Student: A phenylalanine sits on one of the helices at this site, among both greasy and polar neighbours. What protein does it belong to, and what is set against it?

Tutor: It belongs to a PqqD family protein from Myxococcia, possibly one domain of it, and the binder is an antibody Fv. The structures and outcomes we discuss are all computed, with each mutation judged at a predicted interface and nothing measured.

Student: So the target is: MSSLKQNSSVHFRNFDEHLILLDPNNALLHQLNEVGARIWELCDGQHTANEIANTLAQEYDVSVEQAREDLEQFTTQLKAKNLVTVGSSATT

And the starting Fv, numbered sequentially along each chain, is: VH: EVQLVESGGGLMRPGGSLKLSCAASGFKFSKYSMSWVRQTPEKRLEWVAYIDQNGYLMYYADTEKGRFTISRDNAKNTLYLQLSSLKIEDTAMYYCVREDEDEGLFDYWGQGTSVTVSS VL: DIKMTQSPSSMYASLGERVTFTCKASQDNVKGVSWFQQRPGKSPKTLIYRTSNLFDGVPSRFSGSGSGQDYSLTISSLEYEDMGVYFCLQLYDLPATFGGGTKLELK

Predicted starting complex, target first:
Amino acid sequence: MSSLKQNSSVHFRNFDEHLILLDPNNALLHQLNEVGARIWELCDGQHTANEIANTLAQEYDVSVEQAREDLEQFTTQLKAKNLVTVGSSATT
Amino acid sequence: EVQLVESGGGLMRPGGSLKLSCAASGFKFSKYSMSWVRQTPEKRLEWVAYIDQNGYLMYYADTEKGRFTISRDNAKNTLYLQLSSLKIEDTAMYYCVREDEDEGLFDYWGQGTSVTVSS
Amino acid sequence: DIKMTQSPSSMYASLGERVTFTCKASQDNVKGVSWFQQRPGKSPKTLIYRTSNLFDGVPSRFSGSGSGQDYSLTISSLEYEDMGVYFCLQLYDLPATFGGGTKLELK
């Protein structure tokens, strides 16, 4: 299973042109720009990484290969910060 | 060779604003996360802010909460730090630093740009 | 936050001496320490990462060791160009934190 899902302990709110993530278990506030926020939204446990990349390629008019590469770099950071989970989702 | 050149520092009054720049060359800028680190007059080093490779994710030191904004323009190979609501304790040399995420290190440092805040 | 303590703030040594710098973490969940050199009037330069790995271009007279809360940097035989301030850093438990530095001066 390669779906990405927001960590349920993370709260989020929009401020200006950024999305702010607050994790009660992590003292640091994380700030996402517009593209980062869109990827976060798509990390709902319903999409594979490939499906997210295809969506980004269409929405931002870039190649699927470029979208996949950018997605992998970004989601690696989200996993390292414990903001998303992979393969641990029990729901669809 | 990796080069990081900061600019935009100066003398400011408390409450003022200033935007720092860091010009990067000699490497593929868009493949690296970047940070700002500052050195106080007492020579203490303090991490300030982080931005990922595409500018999608940023995080900041608690002491600068809400006052600083890190950004990057990968087309211009430039990292930025917007300083706002400046305080005297923000007086420091500000360094642009490249991160090697795979090895977990700050590998290259710029020469720094000086910010002085005094009344 | 993990506090990194370096003491003393300065030390003196002669050319050719073995010099050891120490750095103590406030908690033992630090997973490794980096070391930096700042020569007079220059920006910091990376020496060691993940406790014992020598960064490219750094002379082999530098070495690092440690575990848990106690870390050290050693210069096996001091050379004139080694004069400056040495800092330790932990980068694994956010936020990243630096030690206060130890200034190395020649006798």

What does heavy Gly55 to Glu do, in CDR-H2?

Tutor: It makes a far poorer predicted binder than the starting design, our incumbent. The glycine's backbone hydrogen bonds to target Asn33, while the mutant has no reliable docked structure. Glycine can adopt backbone shapes that other residues find costly, so glutamate may distort the loop or simply lack room.

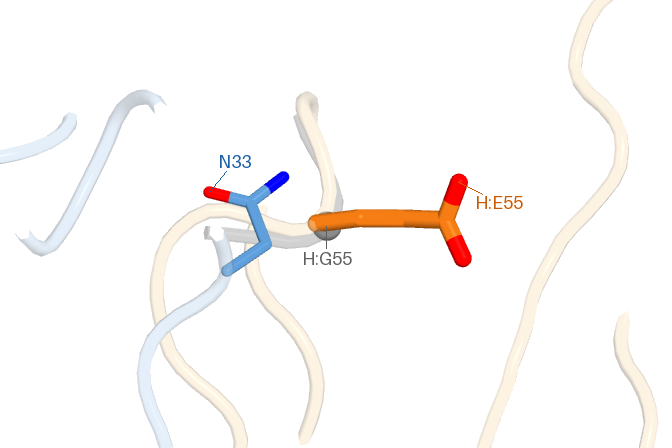
Heavy Gly55 to Glu beside target Asn33, with the old side chain in gray, the new in orange and target residues in blue. Here and below, any dashes link polar atoms that lie close in one sampled model; the text goes by what most predictions agree on, which may be fewer bonds.

Student: And next door, heavy Tyr56 to Lys?

Tutor: That is predicted to bind much worse. The tyrosine makes a backbone-to-backbone hydrogen bond with target Asn33 and rests against Val35, Gly36, Ile39 and that phenylalanine, Phe74. With lysine, the Fv cannot be placed confidently. A flexible, charged chain presumably suits this nonpolar pocket badly.

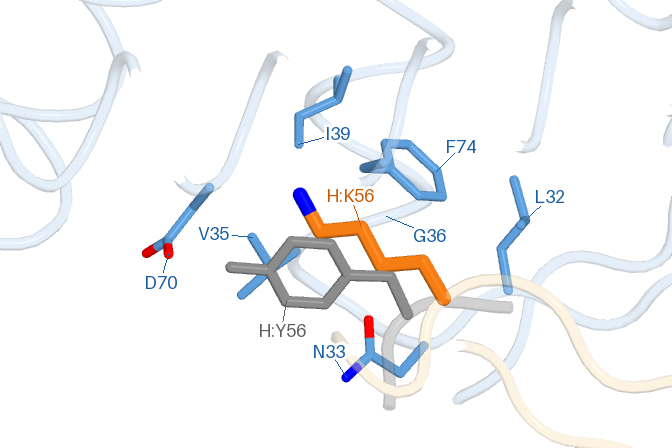
Heavy Tyr56 to Lys, laid onto the incumbent's pose, with target Asn33, Val35, Ile39 and Phe74.

Student: What about heavy Tyr56 to Val?

Tutor: It is a much poorer predicted binder, and its placement is uncertain too. Valine is nonpolar but probably too short to span the surface the ring covers, from target Val35 to Phe74.

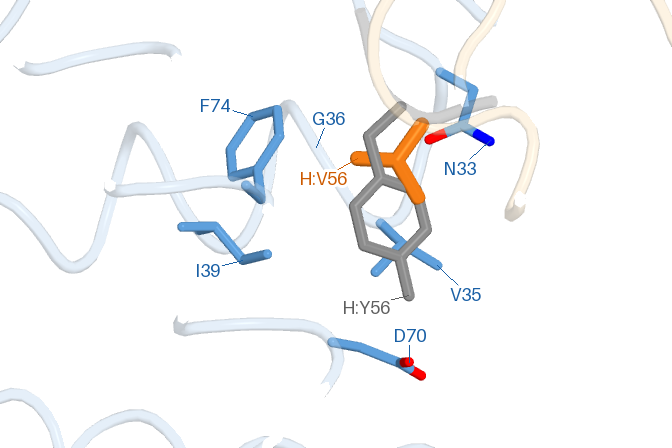
Heavy Tyr56 to Val near target Val35, Gly36, Ile39 and Phe74.

Student: How does heavy Leu57 to Glu fare?

Tutor: Predicted binding is far worse. The leucine nestles against target His30, Leu32 and Lys81, and no dependable complex emerges with glutamate. Although Lys81 offers an opposite charge, the likely cost of burying a carboxylate beside Leu32 seems to outweigh it.

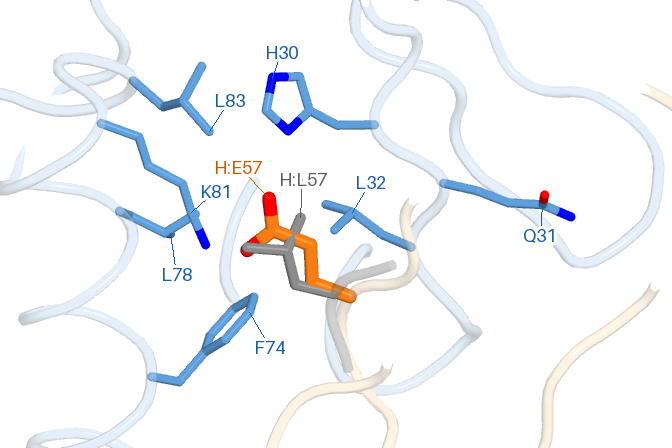
Heavy Leu57 to Glu among target His30, Leu32, Phe74 and Lys81.

Student: Suppose heavy Tyr56 goes to Leu.

Tutor: This mutant is predicted to bind far worse, again without a trustworthy arrangement. Leucine is large and greasy, so hydrophobicity alone appears insufficient. Its branched tip may not lie against target Gly36 as a flat ring can.

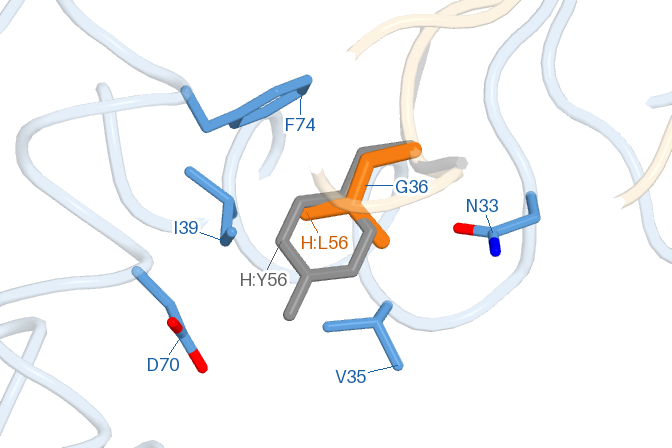
Heavy Tyr56 to Leu facing target Gly36, Ile39 and Phe74.

Student: And heavy Tyr56 to Ala?

Tutor: Alanine gives a much poorer predicted binder, with no settled pose. It still has the backbone atoms to pair with target Asn33, but a methyl group would leave the pocket nearly empty. That pairing apparently needs the side chain's support.

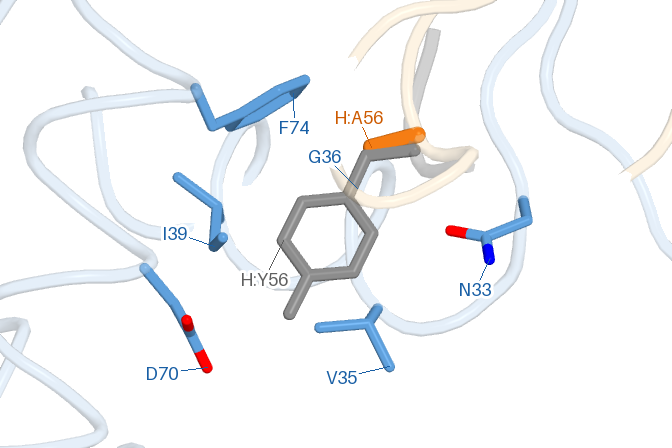
Heavy Tyr56 to Ala, overlaid on the incumbent's pose, with target Asn33, Ile39 and Phe74.

Student: What happens with heavy Tyr56 to Thr?

Tutor: The Fv is predicted to bind much worse, and its position is unresolved. Threonine has a hydroxyl, as tyrosine does, but on a stub that probably cannot replace the ring against target Ile39 and Phe74.

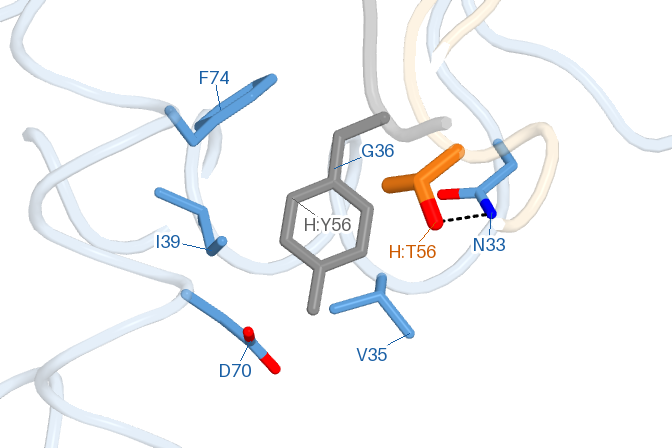
Heavy Tyr56 to Thr alongside target Val35, Ile39 and Phe74.

Student: Further along the loop, what about heavy Met58 to Phe?

Tutor: That is a far better predicted binder, and it becomes the incumbent. Methionine touches target Gln31 and pairs with its backbone. Phenylalanine keeps both interactions and also reaches His18, Leu32 and Asn33, so a broad, rigid ring seems to cover this surface more fully.

Elsewhere, heavy Trp47 now meets target Leu28, heavy Asp52 hydrogen bonds to Gln77, and heavy Tyr56 reaches Asp70. The whole loop may be seated more snugly.

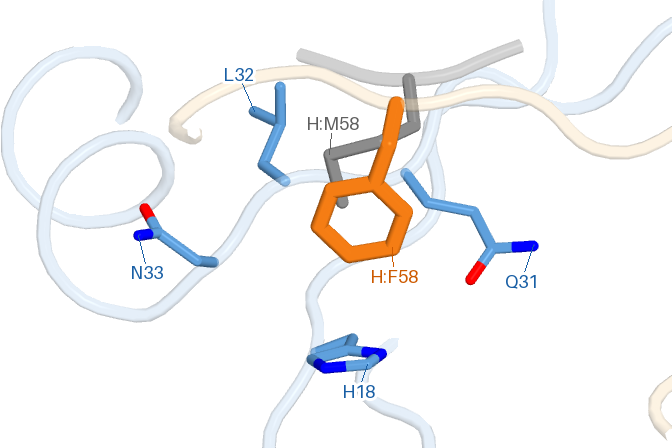
Heavy Met58 to Phe with target His18, Gln31, Leu32 and Asn33.

Student: With Phe58 in place, what does heavy Tyr56 to Phe do?

Tutor: It is predicted to bind about as well, so the incumbent keeps its tyrosine. Phenylalanine preserves the backbone bond to target Asn33 and the same packing, Asp70 included. Heavy Gln53 and Asn54 gain hydrogen bonds to target Gln73, while heavy Lys31 loses a salt bridge to Glu69. Taken with the other substitutions here, this suggests the ring matters and the hydroxyl is dispensable.

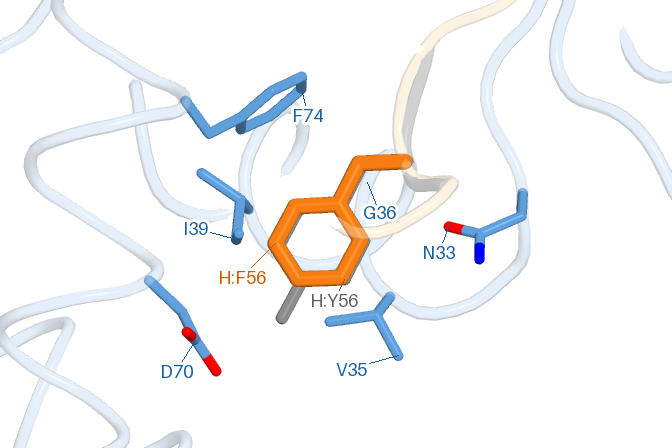
Heavy Tyr56 to Phe amid target Val35, Gly36, Ile39, Asp70 and Phe74.

Student: Over in CDR-L3, how about light Leu94 to Glu?

Tutor: The mutant is predicted to bind far better and takes over as incumbent, carrying heavy Phe58 with it. Leucine only leans on target Leu28. Glutamate keeps that contact, hydrogen bonds to Asn26 and His30, and forms a salt bridge with Lys81. Its carboxylate seems to satisfy polar groups that leucine cannot use.

The heavy chain adjusts too. Its Asn54 gains a hydrogen bond to target Asp70, its Leu57 reaches Phe74, and its Asp52 loses the bond to Gln77. Heavy Tyr59 switches its hydrogen bond from target His30 to Lys81 and leaves Leu29.

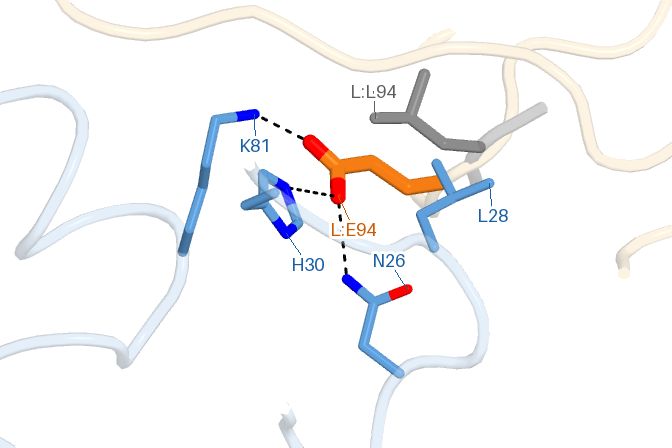
Light Leu94 to Glu with target Asn26, Leu28, His30 and Lys81.

Student: What if heavy Phe58 goes to Leu?

Tutor: It is a poorer predicted binder than the incumbent. Leucine holds the packing and backbone bond at target Gln31 but gives up His18, Leu32 and Asn33, and a new contact between heavy Tyr60 and Gln31 does not make up for it. Leucine's footprint matches methionine's, which supports the idea that the ring's coverage is what helps.

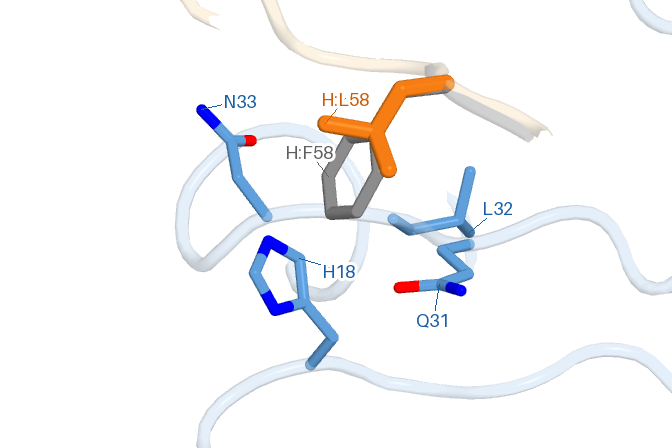
Heavy Phe58 to Leu near target His18, Gln31, Leu32 and Asn33.

Student: And heavy Asp52 to Lys, also in CDR-H2?

Tutor: Predicted binding becomes much worse. Aspartate only grazes target Phe74 and Gln77, whereas lysine presses against Gln77. Heavy Tyr50 loses its hydrogen bond to Gln77, heavy Leu57 loses Phe74, and heavy Asn54 shifts its bond at Asp70 to the backbone. Heavy Tyr59 regains a bond to target His30 and heavy Tyr60 touches Gln31, without rescuing the mutant. I infer that the long, positive side chain unsettles its neighbours, and it may also be repelled by target Lys81.

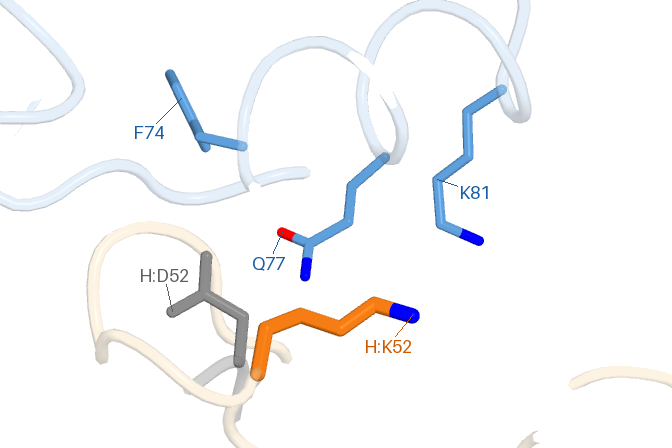
Heavy Asp52 to Lys beside target Phe74, Gln77 and Lys81.

Student: How does light Glu94 to Ile compare?

Tutor: It is a far poorer predicted binder. Isoleucine keeps target Leu28 but cannot make the bonds to Asn26 and His30 or the salt bridge to Lys81. Heavy Trp47 also loses Leu28, and heavy Tyr59 trades its bond to Lys81 for one to His30. Both nonpolar residues tried here trail glutamate, pointing to the carboxylate as the useful part.

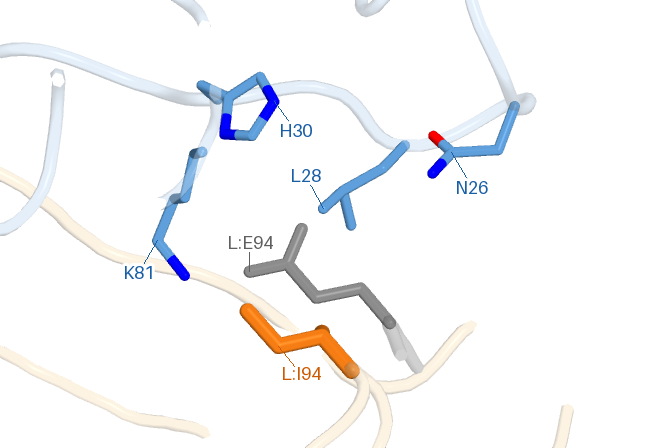
Light Glu94 to Ile with target Asn26, Leu28, His30 and Lys81.

Student: What about heavy Asp52 to Glu?

Tutor: Predicted binding is essentially unchanged, and the incumbent stays. Like aspartate, glutamate just brushes target Phe74 and Gln77. A little extra length seems tolerable when the charge stays negative.

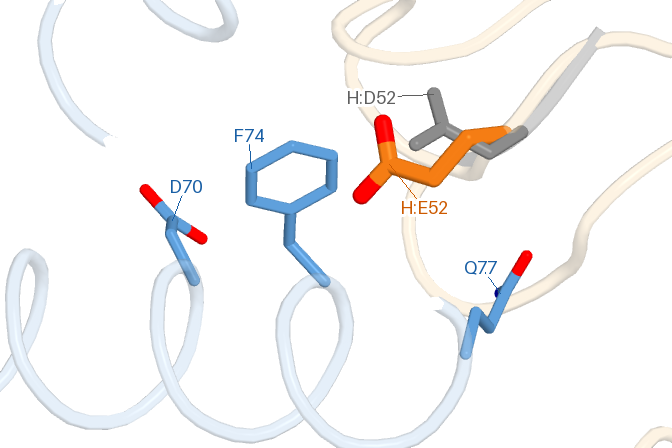
Heavy Asp52 to Glu near target Asp70, Phe74 and Gln77.

Student: And heavy Leu57 to Ser?

Tutor: Serine is predicted to bind worse. Leucine fills the space among target His30, Leu32, Phe74 and Lys81, while serine makes only glancing contact with Gln31, Leu32 and Phe74. Together with the glutamate mutant, that suggests this spot needs nonpolar bulk.

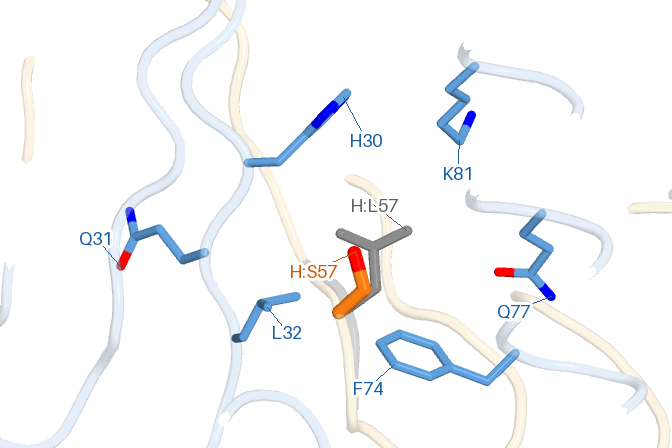
Heavy Leu57 to Ser among target His30, Leu32, Phe74 and Lys81.

Student: In CDR-H3, what does heavy Glu101 to Asp do?

Tutor: The mutant is predicted to bind much as the incumbent does, so it is not kept. Either acid only skims target Gln77, so shortening the side chain probably has little to disturb.

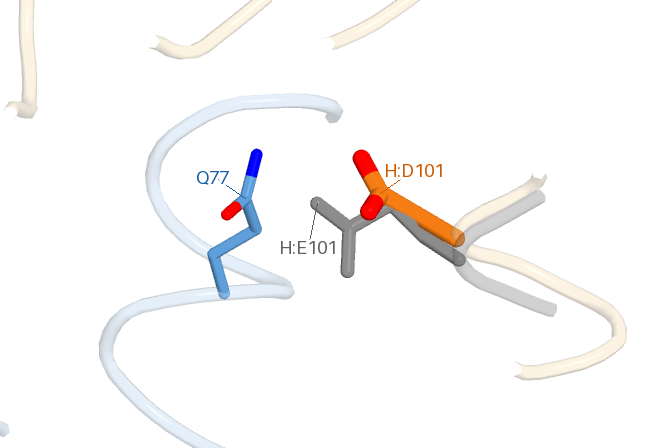
Heavy Glu101 to Asp next to target Gln77.

Student: Which design comes out best overall?

Tutor: The one carrying heavy Met58 to Phe and light Leu94 to Glu. It is a far better predicted binder than the start, with a confidently modelled interface. Its sequence is: VH: EVQLVESGGGLMRPGGSLKLSCAASGFKFSKYSMSWVRQTPEKRLEWVAYIDQNGYLFYYADTEKGRFTISRDNAKNTLYLQLSSLKIEDTAMYYCVREDEDEGLFDYWGQGTSVTVSS VL: DIKMTQSPSSMYASLGERVTFTCKASQDNVKGVSWFQQRPGKSPKTLIYRTSNLFDGVPSRFSGSGSGQDYSLTISSLEYEDMGVYFCLQLYDEPATFGGGTKLELK

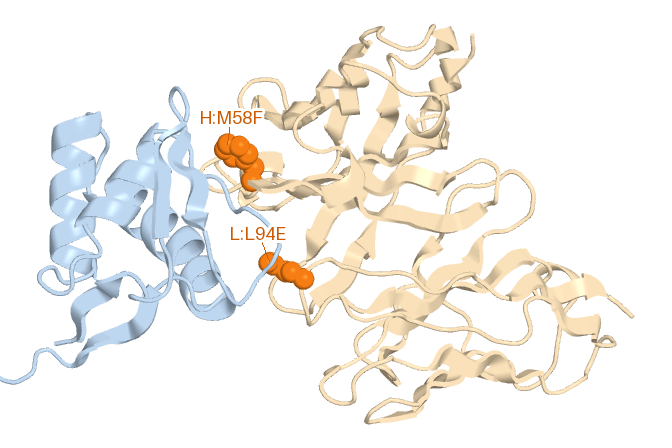
The whole final complex, with the target in pale blue, the Fv in pale orange and the changed side chains as orange spheres.

Student: So what does this target want from a binder?

Tutor: The predictions favor an interface carried mainly by CDR-H2, its backbone hydrogen bonded to target Gln31 and Asn33. They favor glycine at heavy 55, and tyrosine or phenylalanine at heavy 56 for the pocket lined by target Val35, Gly36, Ile39 and Phe74. Heavy 57 does best with nonpolar leucine against target Leu32, and heavy 58 with a phenylalanine ring reaching His18. At light 94, they favor glutamate facing target Asn26, His30 and Lys81.

Either acid serves at heavy 52 and 101. The changes they disfavor are glutamate at heavy 55, nonaromatic residues at heavy 56 or 58, small polar or acidic ones at heavy 57, lysine at heavy 52, and a purely greasy side chain at light 94.